A binder at this site had to cover greasy side chains, among them proline, phenylalanine and leucine, while accommodating nearby acids and exposed backbone, all spread over helices, strands and loops. The target was a heme-binding protein from an unclassified Sphingomonas, possibly a single domain of it, and the binder was a 117-residue nanobody. All structures and outcomes here were predicted by a model and not measured in the laboratory.

Target sequence: MNANLHQARKFCESVLEHAERYNLNVSVVAVDKGGHLIAMYRTDHAIFASAEAARRKAVAASALAMPTSSMVDMFRNDPLVTTALSASGDMLVVPGGFPMIVDGNCVGGYGIAGGHYSEDEMLGGRALAALAGRDYEPA

Starting nanobody: QVQLQESGGGLVQPGGSLRLSCAASGSIAGIDHVGWYRQAPGKQREPVAISVLGRYTNYAEPVKGRFTISRDNAQNKVYLQMNSLKPEDTAVYYCWLRGSGTSENSWGQGTQVTVSS

The two are predicted to dock like this:
């Protein structure tokens, strides 16, 4: 199963709805399994740097198939790995990244940046919770 | 690899309740994604309830408000409480875990739930 725009858009729109509710200014990005951009949204007042940070969180989540907060927790006592991954230029191991899961498999990643990283993660987590309220009727 | 075994399925009348249980062979305390999927005859397997990071829960729209996923880390179990059951809920229900460390998935063998008069 490949990542697709429809799924990415639903996640991103949910993040934007929650960002508005919490008065947060963020960028949200979806990438496929190869790290290629599917969608990017930036709220009007999110700082420019948030878009690239969100993309790098999305790439990290896609590449390692786990939330970036879990990467932080996993490597808590071995900062060499976290530093090396973030220094690669393509990944950012900071909370706010989530794997895109379809039928149990990671097919891409999402990233949110612009607030404190705990706020970024909260927006992503609430967006994932909200997706359960959407009908994904297979054809 | 964590082994999963579901239980608690069966035949129930519309409007009834069932509680599915999923016993894991090892610790689930550090697992980021736990969930329940279902597969009705002739259809593709679909997500029912997914819990992320132990606090963010996604429910499929048809089950929202009726089903509740939960976990007991001390007993290494995941549960699905199913209330107000409908014939459309008839399916084989699968427990699912996705551990830390990339694309590793654990699936149970499934338990049949049949909702019929």

Numbering runs sequentially along each chain and follows no antibody scheme. At the start, the binder's CDR1 lay against target Pro67, its CDR2 covered Phe98 and the helix running from Glu121 to Ala129, and its CDR3 reached Ile101 and Gly104. Each candidate carried substitutions in the binder and was compared with the template, meaning the best design so far.

A29R, in CDR1, left the nanobody about as likely to bind, by the model. Neither alanine nor arginine made lasting contact with the target, so the added charge had no evident partner. The template stayed unchanged.

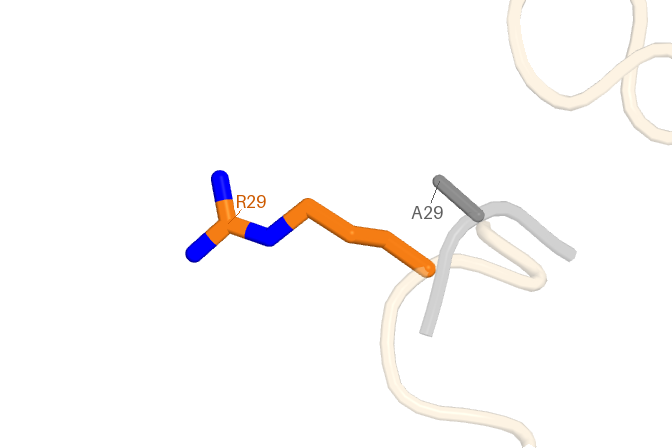
A29R, with no target residue near enough to draw; close-ups show the old side chain in gray, the new in orange and target residues in blue. Each close-up shows one of several predicted models, with close polar atoms joined by dashes; the text counts only contacts that most of the models share.

A29R+N58G was more likely to bind, by the model, and became the template. Arg29 still had no steady partner. In CDR2, Asn58 had rested on target Leu128, Ala129 and Ala132 and hydrogen-bonded to the Ala129 backbone, whereas glycine only grazed the two alanines. Binder Ser100 gained contact with target Met66, and binder Asn105 with Gly104. Since A29R alone had been neutral, N58G probably made the difference, perhaps by letting the nanobody settle more comfortably against the helix.

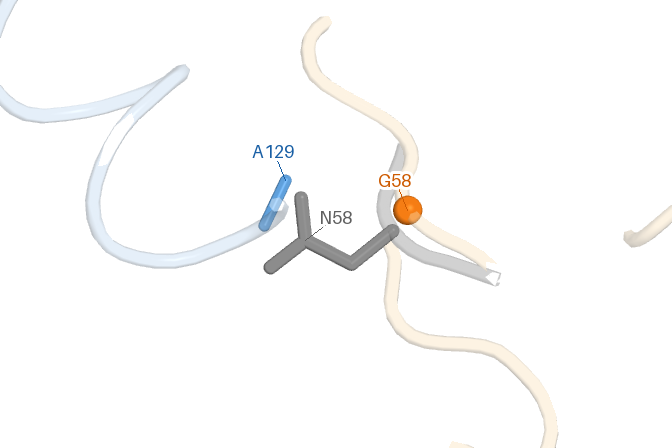
N58G beside target Ala129.

With S100T, in CDR3, the model rated binding less likely, and the candidate was dropped. Threonine lay against target Met66 just as serine had, so the contacts did not explain the cost of the extra methyl group.

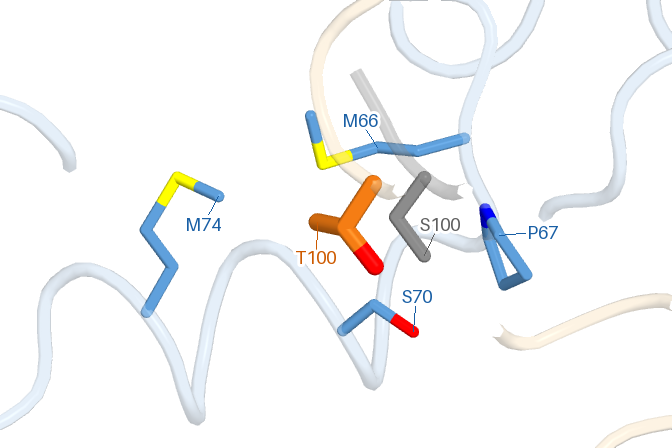
S100T with target Met66, Pro67, Ser70 and Met74.

D32N+T57E was less likely to bind, by the model, and was set aside. Asp32 in CDR1 had sat against target Pro67, while Thr57 in CDR2 had only brushed Ala129. The candidate could not be placed reliably, so it was unclear whether removing one negative charge or adding another was responsible.

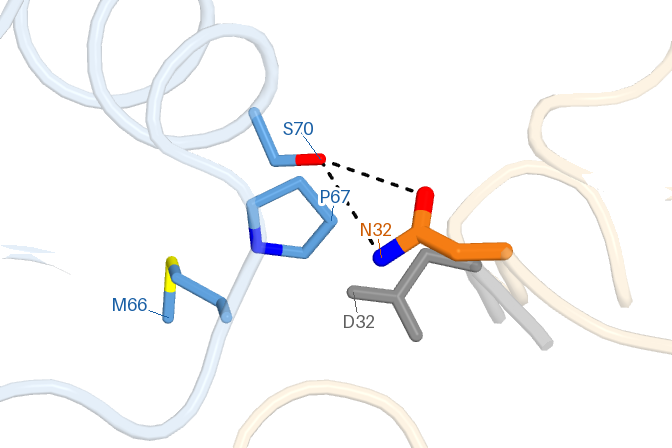
D32N with target Met66, Pro67 and Ser70.

L53V+S100G made binding far less likely in the model and was rejected, with no dependable pose. Leu53 in CDR2 had spanned target Pro67, Phe98 and Glu121, a reach that the shorter valine may have lacked. Glycine also removed the side chain that had met target Met66, so either substitution could have contributed.

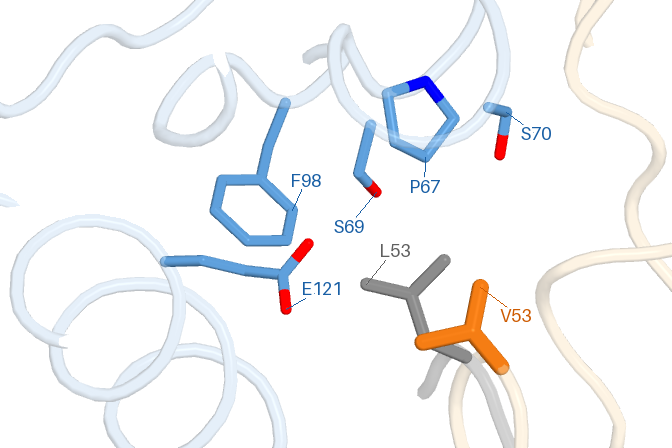
L53V with target Pro67, Phe98 and Glu121.

The model judged G99A+N105D, both in CDR3, more likely to bind, and it became the template. Position 99 had no steady target contact before or after. Binder Asn105 had lain against target Gly104 and hydrogen-bonded to its backbone, but aspartate, which lacks the amide donor, hardly reached it. The pose shifted, binder Ser103 met target Asn105, and binder Ser100 left Met66. Alanine may have steadied the loop, though neither substitution was tried alone and the contacts offered no clear explanation.

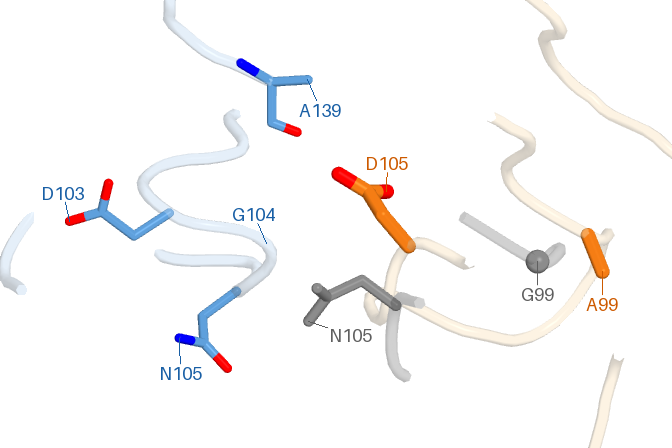
G99A+N105D with target Asp103, Gly104, Asn105 and Ala139.

T57V+D105L was about as likely to bind as the template, by the model, and was not adopted. Valine skimmed target Ala129 as threonine had, while leucine made fuller contact with Gly104 and reached Tyr136. Binder His33, Tyr37 and Pro47 gained contacts along the target's C-terminal loop, but Tyr56 lost its hold on target Glu121, and Ser103 left target Asn105. These gains and losses may have cancelled.

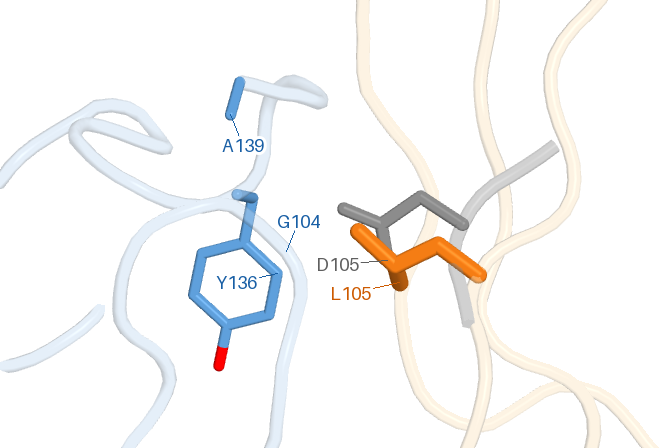
D105L with target Gly104, Tyr136 and Ala139.

L53S+R55G, both in CDR2, was far less likely to bind, by the model, and was discarded without a trustworthy pose. Serine offered little to cover target Pro67 and Phe98, and glycine could not replace the salt bridge from binder Arg55 to target Glu121. Nonpolar packing and charge pairing were given up together, so their shares could not be separated.

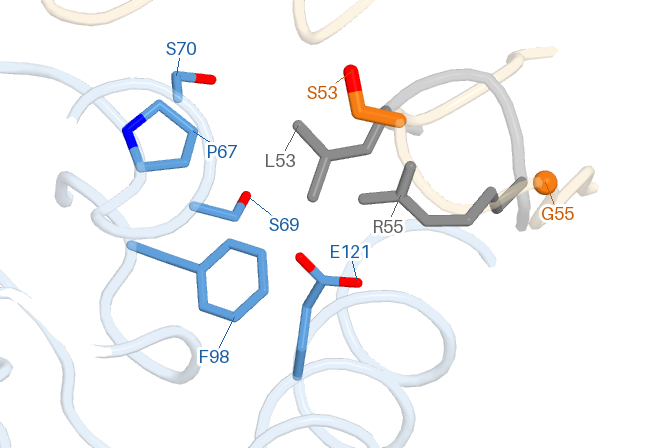
L53S+R55G with target Pro67, Phe98 and Glu121.

For L53N+Y56W, the model found binding far less likely and gave no convincing placement, so the template stood. Asparagine put a polar amide where leucine had covered target Pro67 and Phe98. Binder Tyr56 in CDR2 had lain along target Glu121, Met122 and Gly125 and hydrogen-bonded to Glu121. Tryptophan, bulkier and without the hydroxyl, may have been unable to do the same.

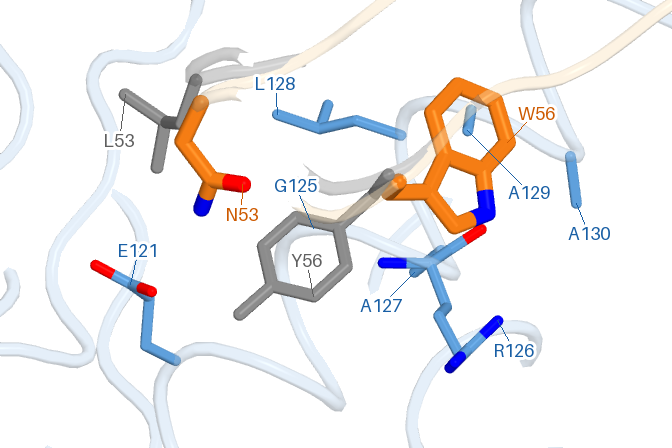
L53N+Y56W with target Glu121, Gly125, Arg126 and Leu128.

Y56G+S103D was rejected as far less likely to bind, by the model, and its pose was uncertain. Glycine removed both the ring lying on the target helix and the hydroxyl serving Glu121. In CDR3, aspartate brought a charge where serine had touched target Asn105 and Cys106. Either could have unsettled the interface.

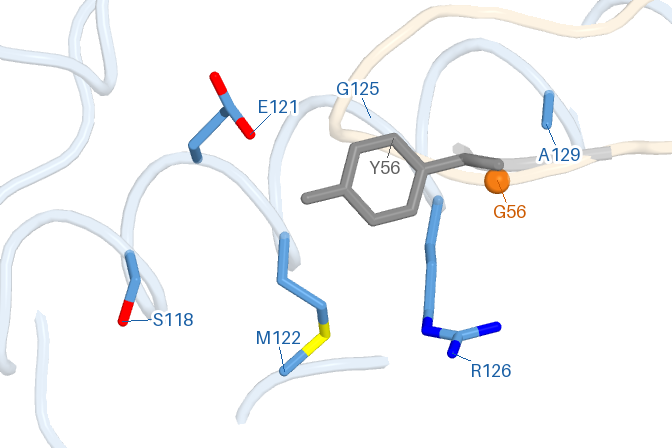
Y56G with target Glu121, Met122, Gly125 and Arg126.

H33Y, in CDR1, made the nanobody far more likely to bind, by the model, and became the template. His33 had touched target Pro67 and Pro99 in the starting design but had no steady contact by this stage. Tyrosine reached both prolines as well as Leu128 and Tyr136, and its larger ring probably filled a nonpolar space that histidine had left open. Binder Arg98 also gained a hydrogen bond to the target Gly104 backbone, while binder Ser103 lost contact with target Asn105.

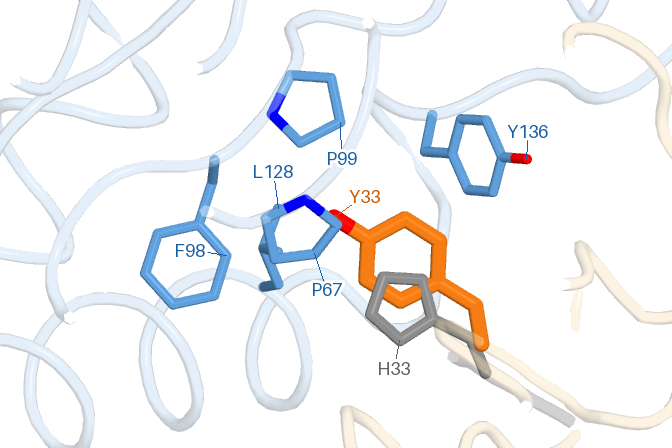
H33Y with target Pro67, Phe98, Pro99, Leu128 and Tyr136.

With Y56T+T57H, binding became far less likely in the model, no reliable pose emerged, and the template was kept. Binder Tyr56 had by now extended its contacts to target Arg126. Threonine retained a hydroxyl but was probably too short to cover the helix and reach Glu121. Histidine added bulk where Thr57 had only grazed target Ala129, which may also have mattered.

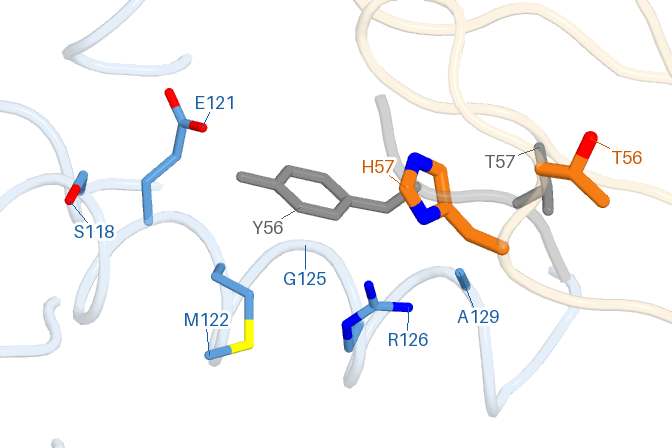
Y56T+T57H with target Glu121, Met122, Gly125, Arg126 and Ala129.

Y33R+L53F was far less likely to bind, by the model, and was dropped with its placement unresolved. Arginine brought a charge to the largely nonpolar patch that tyrosine had covered. Phenylalanine kept position 53 hydrophobic but may have been too large or rigid to fit among target Pro67, Phe98 and Glu121.

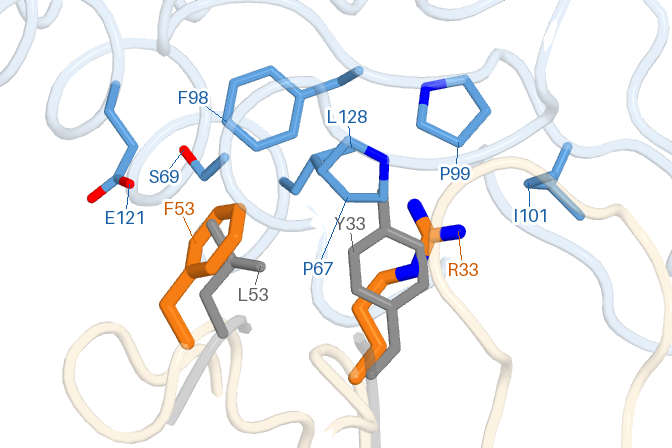
Y33R+L53F with target Pro67, Phe98, Pro99, Glu121 and Leu128.

The model rated I50V+R98M less likely to bind, and it was not kept. In CDR2, valine preserved isoleucine's contact with target Ala129 and added Ala132. In CDR3, methionine still lay on target Ile101 but lost arginine's hydrogen bond to the Gly104 backbone, and binder Tyr56 no longer packed against target Glu121. New backbone hydrogen bonds, from binder Ser103 and Asp105 to target Cys106 and Gly104, apparently did not compensate.

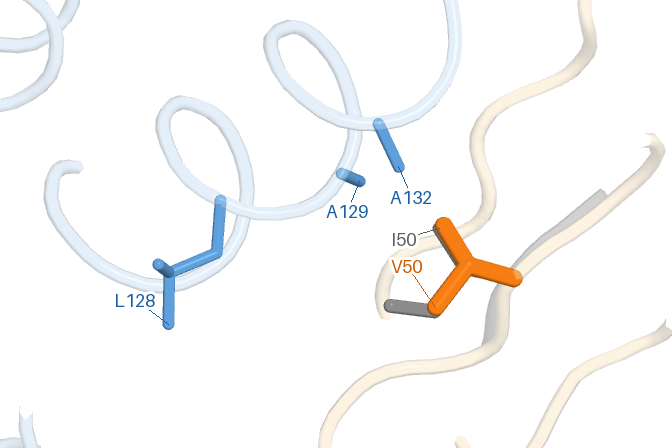
I50V with target Leu128, Ala129 and Ala132.

Y33P+D105S left the nanobody far less likely to bind, by the model, and was rejected. Proline only brushed target Pro99 and Leu128, giving up Pro67 and Tyr136, while serine formed a hydrogen bond to the target Gly104 backbone. The pose shifted, bringing new contacts for binder Tyr37, Val52 and Trp96, but Arg29 left target Met74, and Asp32 and Tyr56 lost their hydrogen bonds to target Ser70 and Glu121. Given the effect of H33Y alone, losing the tyrosine was the likelier cause.

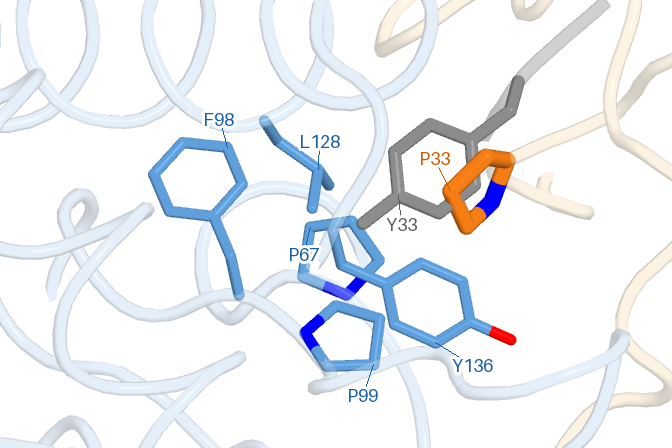
Y33P with target Pro67, Phe98, Pro99, Leu128 and Tyr136.

The best design overall carried A29R+H33Y+N58G+G99A+N105D. By the model, it was far more likely to bind than the starting nanobody, and its interface was predicted with confidence.

Final nanobody: QVQLQESGGGLVQPGGSLRLSCAASGSIRGIDYVGWYRQAPGKQREPVAISVLGRYTGYAEPVKGRFTISRDNAQNKVYLQMNSLKPEDTAVYYCWLRASGTSEDSWGQGTQVTVSS

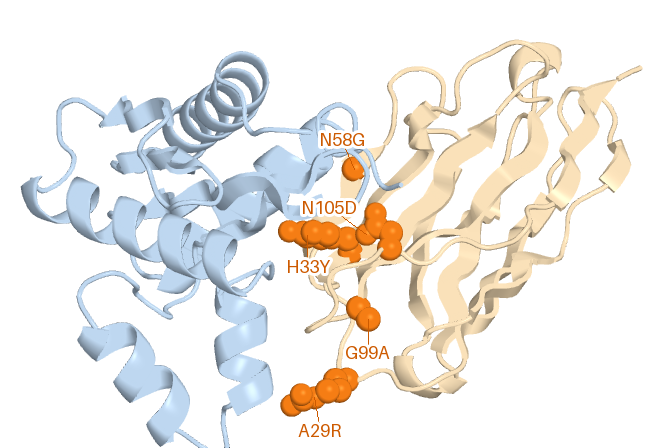
The final complex, with the target in pale blue, the binder in pale orange and side chains that differ from the start as orange spheres.

The predictions favored, most clearly, a tyrosine at binder position 33 to fill the space among target Pro67, Pro99, Leu128 and Tyr136. In CDR2 they favored a medium-sized nonpolar Leu53 over target Pro67 and Phe98, a positive Arg55 paired with target Glu121, and Tyr56 laying its ring on the helix while hydrogen-bonding to that same glutamate. Binder Asp32 and Arg98 supplied hydrogen bonds to target Ser70 and the Gly104 backbone. Support for keeping these five residues came only from paired substitutions, so it was less direct.

The model also preferred glycine at binder position 58 and the Ala99 and Asp105 pair in CDR3, although these made little or no contact themselves. Candidates fared poorly when they carried arginine or proline at 33, a smaller, polar or aromatic residue at 53, or tryptophan, threonine or glycine at 56. The predictions thus favored filling the target's nonpolar patch while preserving the partners of Glu121, and disfavored trading either for contacts around the rim.